The starting design is a 70-residue helical minibinder that lays its first two helices against a bacterial adenosylcobinamide kinase. Structures and effects alike come from computer prediction, and none has been confirmed by experiment.

Target sequence: MAELVLISGGSRSGKSDFARQLAESLAGPHIFLATCPDVDDEMAERIQRHREQRRNSGWQTIEEPQDPAGALARCPDGATVLIDCLTLWVSNLMYKAGLQERHLDEDEVLEKTEQLADAARRHRGAVIMVTGEVGQGVVPDNRQARLYRDLVGRCNQCMGSRADAVYLVSCGIPLQLKGK

Starting binder sequence: SDDDSEDEALFAAEAIVRLAMVGYSPDDVEEVARFMRDMARIMADDLDDVDVEDLIELIKERYERRRRRR

On the binder's first helix, F11 rests among target C36, P37, I47 and L88, while R18, L19 and V22 gather around target Y95. On the second, F35, D38, M39 and I42 cover the target stretch from P140 to R149. The third helix offers R62 and R65 to target D40. Each variant carries one swap in the binder and is compared with the parent, the best design up to that point.

## Position 39, lysine

M39->K is predicted to diminish binding sharply. The parent's methionine lies against target A145 and Y148, whereas the lysine variant cannot be placed on the target with confidence. The likely cause is a charge forced onto a nonpolar surface, where it would shed water without finding a partner. M39 stays.

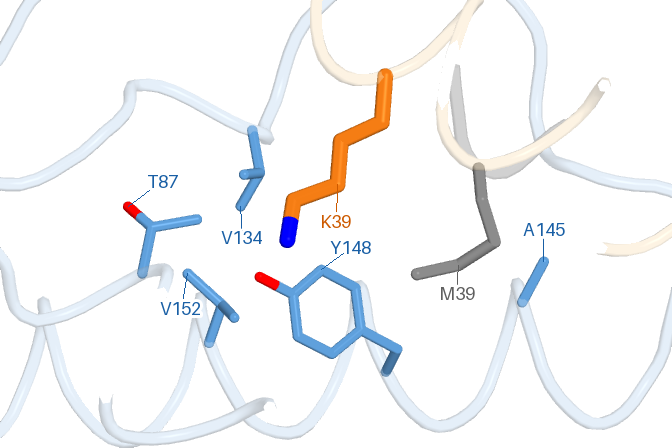
M39->K, laid onto the parent's pose near target A145, Y148 and V152, with the old side chain gray, the new one orange and target residues blue. Here and below, any dashes link polar atoms that lie close in one sampled model; the text follows the consensus of the predictions, so the two can differ.

## Position 35, glutamate

With F35->E, predicted affinity decreases steeply. The phenylalanine covers target N142, Q144 and A145, and without it no reliable pose emerges. Although the two amides are polar, this patch seems to suit a broad nonpolar face better than a carboxylate. The parent keeps F35.

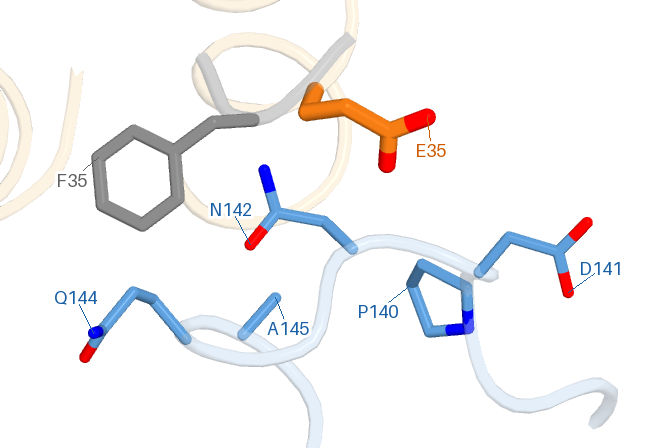
F35->E beside target N142, Q144 and A145.

## Position 23, leucine

G23->L is expected to enhance affinity. Glycine only grazes target Q144, while leucine settles against it. Elsewhere, binder R18 gains a hydrogen bond to target N92, and the backbone of binder L19 loses one to Q144. Leucine plausibly fills vacant space, and it also favors a helix more than glycine does. This variant becomes the parent.

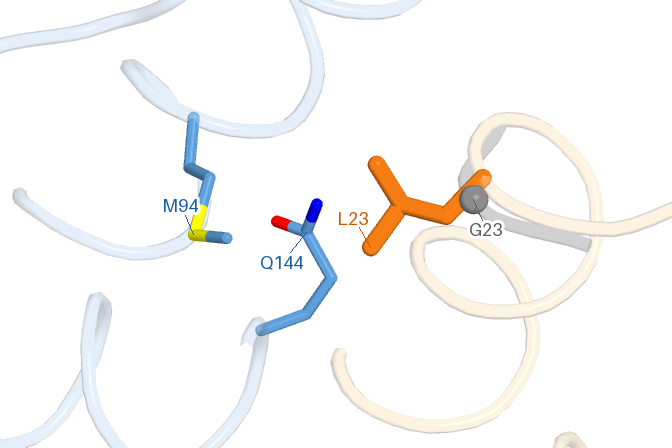
G23->L with target M94 and Q144.

## Position 10, isoleucine

L10->I leaves predicted affinity about the same. Leucine touches target M43, and isoleucine adds target R46 and I47. Touching more residues need not mean a better fit, and the two similarly sized side chains appear interchangeable here. L10 is retained.

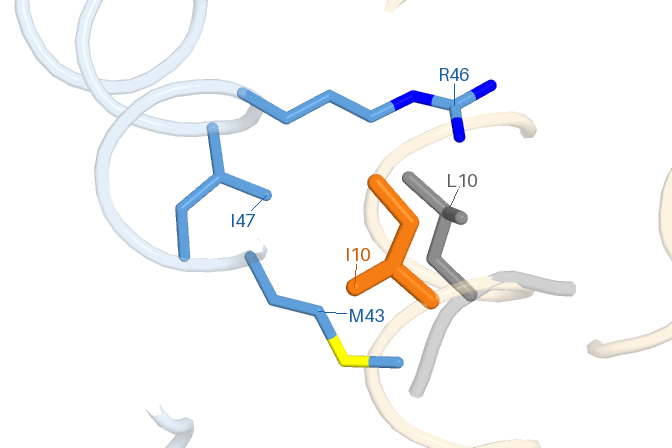
L10->I near target M43, R46 and I47.

## Position 14, methionine

The predicted effect of E14->M is neutral. Glutamate lies on target P37 and V39, close to the like charge of target D40. Methionine removes that repulsion and meets target V39, M43 and I47, but it leaves P37, and binder D7 loses a salt bridge to target R54. Gains and losses may cancel, and the swap is not kept.

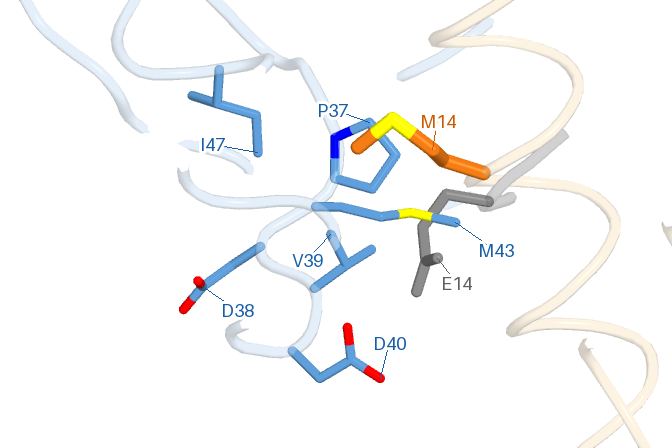
E14->M among target P37, V39, D40, M43 and I47.

## Position 11, methionine

F11->M is neither favored nor disfavored by the calculation. Methionine preserves the ring's contacts with target C36, P37 and L88, though not with I47. A flexible nonpolar chain apparently fills this hydrophobic site about as well as the ring. F11 remains.

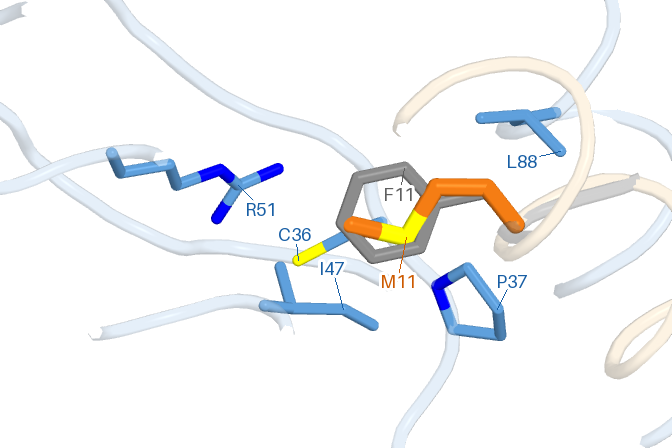
F11->M with target C36, P37, I47 and L88.

## Position 23, phenylalanine

Predicted affinity holds steady with L23->F. The ring keeps leucine's contact with target Q144 and extends to target M94. Leucine seems to supply most of what a side chain can offer here, and it stays in the parent.

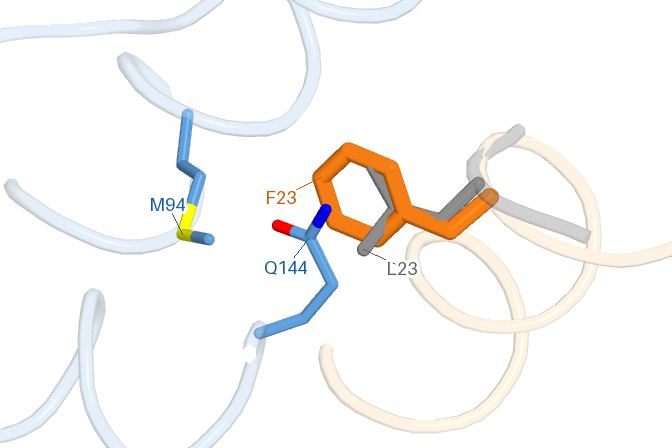
L23->F next to target M94 and Q144.

## Position 18, histidine

R18->H is expected to make little difference to affinity. Arginine lies along target P37 and Y95 and hydrogen-bonds to target N92 and the backbone of target D38. Histidine gives up those bonds but holds P37 and Y95 and adds target V39, which suggests that the bonds are dispensable. The parent is unchanged.

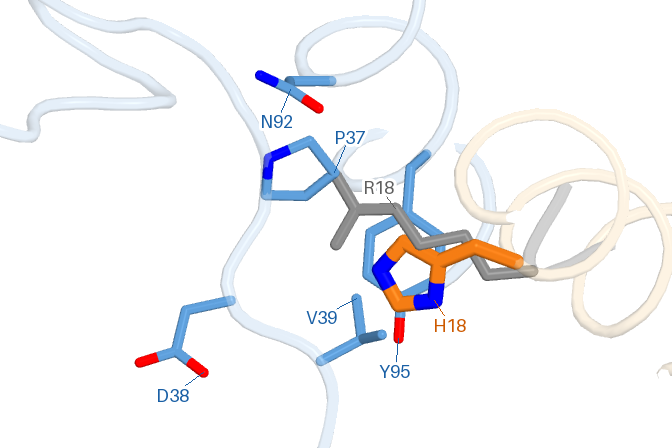
R18->H amid target P37, D38, V39, N92 and Y95.

## Position 18, phenylalanine

For R18->F, the predicted effect is negative. Phenylalanine touches target V39 and Y95, but loses P37 along with arginine's hydrogen bonds. Since histidine loses the same bonds harmlessly, the missing proline contact or the wholly nonpolar ring is the likelier cause. R18 is kept.

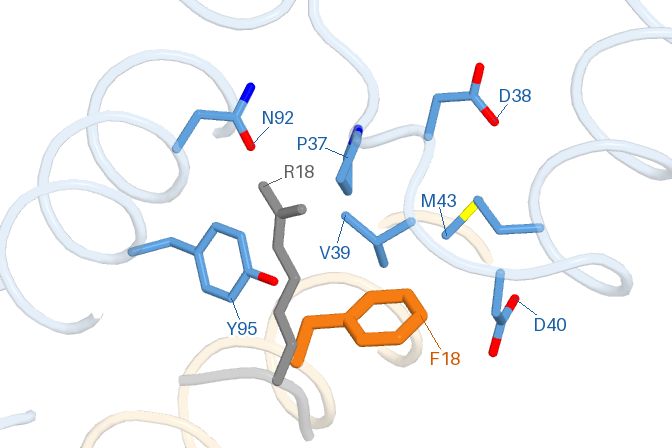
R18->F with target P37, V39, N92 and Y95.

## Position 34, threonine

R34->T brings no clear change in predicted affinity. Arginine leans on target D141, and threonine touches both D141 and N142. The backbone of binder E31 gains a hydrogen bond to N142, while binder F35 slips off target A145. The positive charge appears unnecessary, but the swap offers no advantage and is dropped.

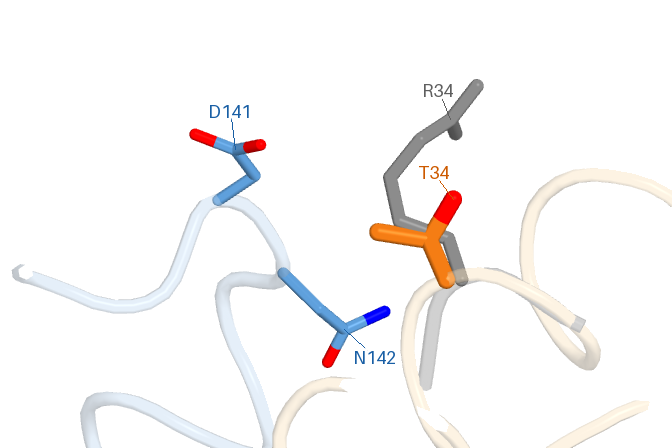
R34->T beside target D141 and N142.

## Position 38, glutamate

The calculation is indifferent to D38->E. The binder's aspartate nestles against target P140, N142 and A145 and hydrogen-bonds to the backbone of D141 and N142. The longer glutamate touches only P140 and D141 and loses those bonds. A new salt bridge from binder R34 to target D141 may compensate. The parent retains aspartate.

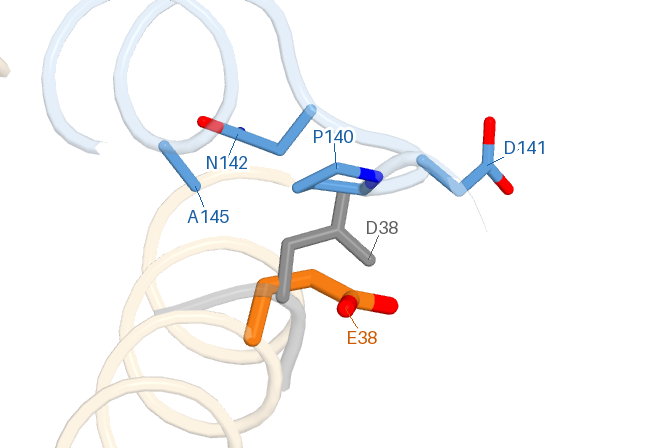
D38->E against target P140, D141, N142 and A145.

## Position 48, glutamate

D48->E is predicted to leave binding essentially unchanged. In the loop after the binder's second helix, either acid rests against target R12 and forms a salt bridge with it. The flexible arginine can probably accommodate both lengths. D48 stays.

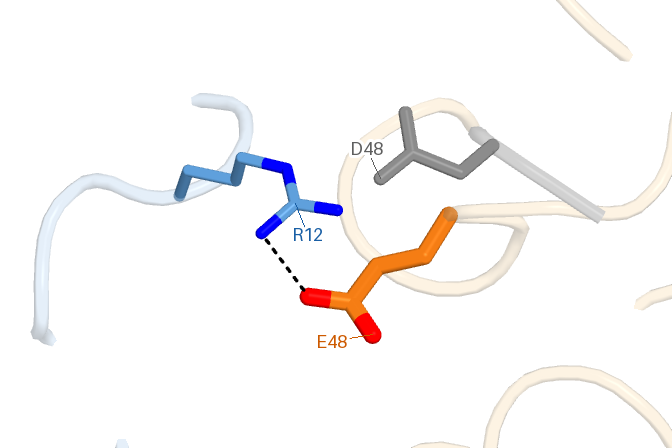
D48->E with target R12.

## Position 4, glutamate

With D4->E, predicted affinity increases. Aspartate pairs with target R20 but sits near the like charge of target D17, and glutamate keeps the pairing while moving clear of D17. Farther away, binder D45 gains a backbone hydrogen bond with target S11, and binder D46 a hydrogen bond to target T87. Relieved repulsion, a better seating of the second helix, or both could explain the gain. E4 is carried forward.

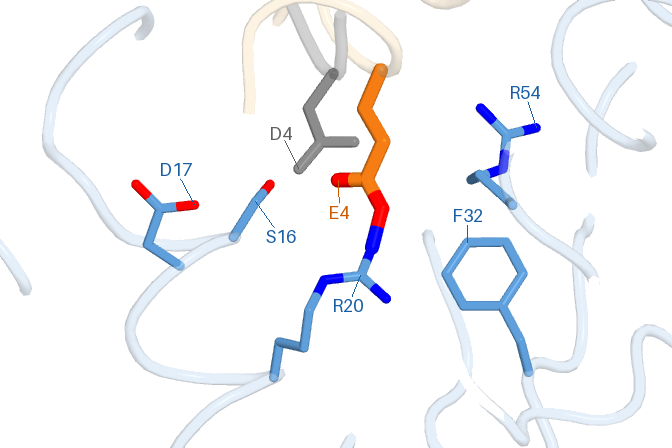
D4->E near target D17 and R20.

## Position 11, tyrosine

F11->Y is expected to reduce affinity. In this parent, phenylalanine contacts target C36, P37, V39 and I47. Tyrosine loses V39 and hydrogen-bonds to target R51, while the binder's D45 and D46 lose links to target S11 and K15. Given that methionine is tolerated, the hydroxyl may fit poorly in this nonpolar site and shift the binder. F11 is retained.

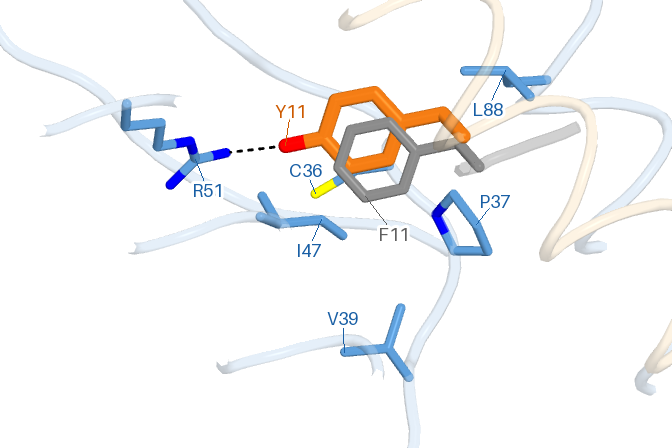
F11->Y among target C36, P37, V39, I47 and R51.

## Position 48, leucine

D48->L is disfavored by the calculation. Aspartate's salt bridge to target R12 gives way to a glancing contact, although binder D49 takes up the pairing. Binder D45 and D46 also lose their polar links to target S11, K15 and T87. As glutamate is tolerated, an acid here probably helps seat this whole segment. The parent keeps D48.

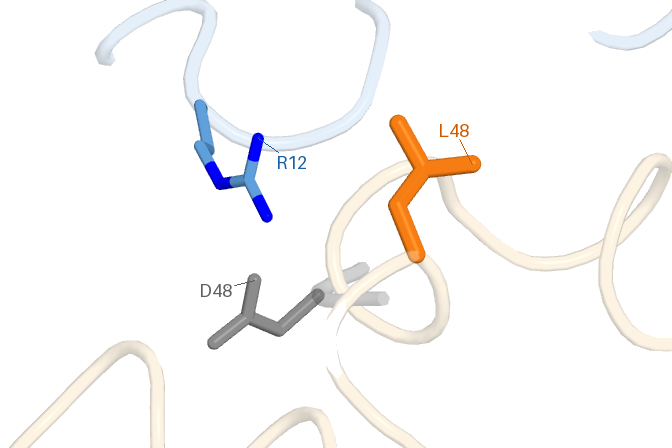
D48->L beside target R12, with the old binder laid onto the new pose.

## Position 46, methionine

D46->M is predicted to boost binding. The aspartate looks well supplied, with a salt bridge to target K15 and hydrogen bonds to target T87 and the G132 backbone. Methionine surrenders these, keeps the backbone hydrogen bond to K15 and the contacts with T87 and G132, and reaches target V134 and V152. Covering these valines is probably worth more than polar bonds that must repay the cost of burying a charge. Elsewhere, binder D7 gains a salt bridge to target R46, and binder E4 loses its bridge to target R20. The variant becomes the parent.

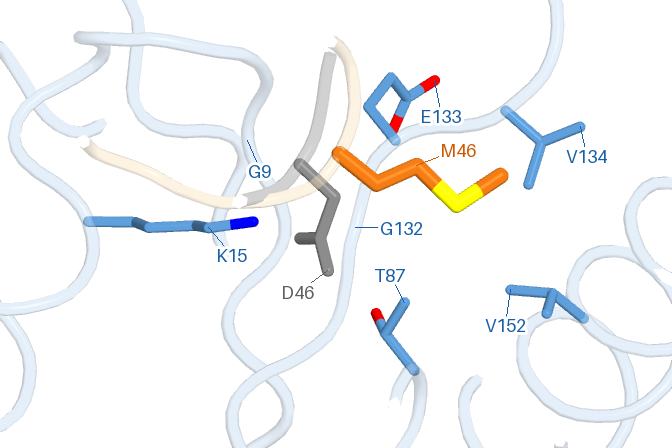
D46->M with target K15, T87, G132, V134 and V152.

## Position 62, leucine

The predicted effect of R62->L is negligible. From the third helix, arginine forms salt bridges with target D40 and E42 and touches target M43, whereas leucine makes no lasting contact. Such peripheral ion pairs may contribute little because water competes for them. R62 remains.

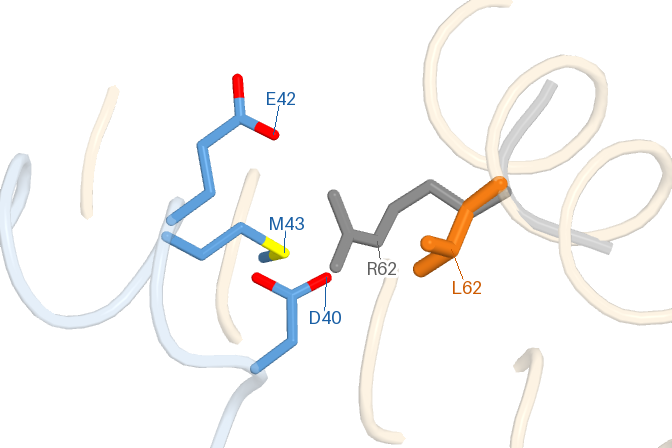
R62->L near target D40, E42 and M43.

## Position 34, methionine

R34->M has no appreciable effect on predicted affinity. Both side chains lie against target D141 and N142. As with threonine, removing the charge seems to cost nothing, and the swap is not adopted.

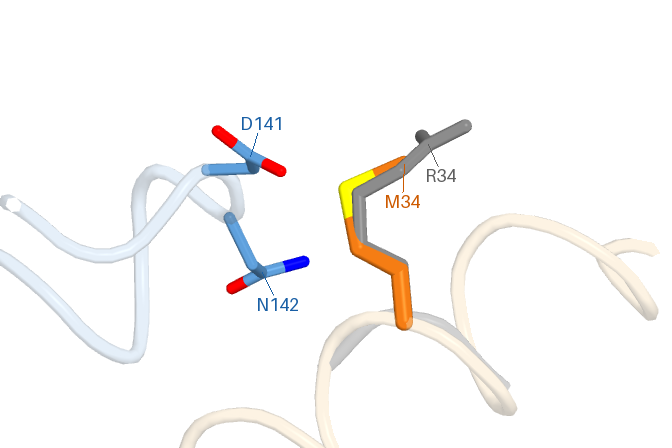
R34->M alongside target D141 and N142.

## What the target asks of a binder

The best design combines D4->E + G23->L + D46->M. Its interface is modelled with confidence, and its predicted affinity is far above that of the start.

Final binder sequence: SDDESEDEALFAAEAIVRLAMVLYSPDDVEEVARFMRDMARIMADMLDDVDVEDLIELIKERYERRRRRR

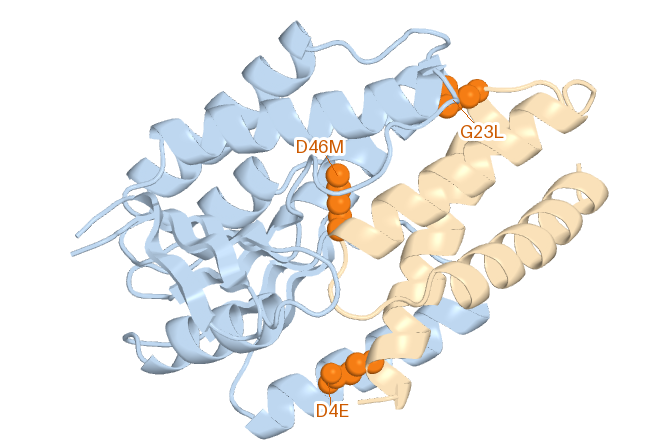
The final complex, with the target pale blue, the binder pale orange and the side chains that differ from the start shown as orange spheres.

The predictions favor a nonpolar core on the binder's second helix, with F35 over target N142 and Q144, M39 on target A145 and Y148, and M46 reaching target V134 and V152. On the first helix, they favor phenylalanine or methionine at position 11, facing the patch around target C36, and leucine or phenylalanine at position 23, against target Q144. Position 18 accepts arginine or histidine along target P37 and Y95.

An acid is preferred at binder position 48, where the final aspartate hydrogen-bonds to the target backbone at R12, S13, G14 and S16. Glutamate is favored over aspartate at position 4, although it has no steady contact in the final model. Binder positions 10, 14, 34, 38 and 62 tolerate the swaps tried.

The calculations argue most strongly against glutamate at 35 and lysine at 39, and also against tyrosine at 11, phenylalanine at 18 and leucine at 48. Overall they reward covering the target's nonpolar surface while keeping an acid beside its loop around R12, and an added hydrogen bond or salt bridge is no guarantee of a gain.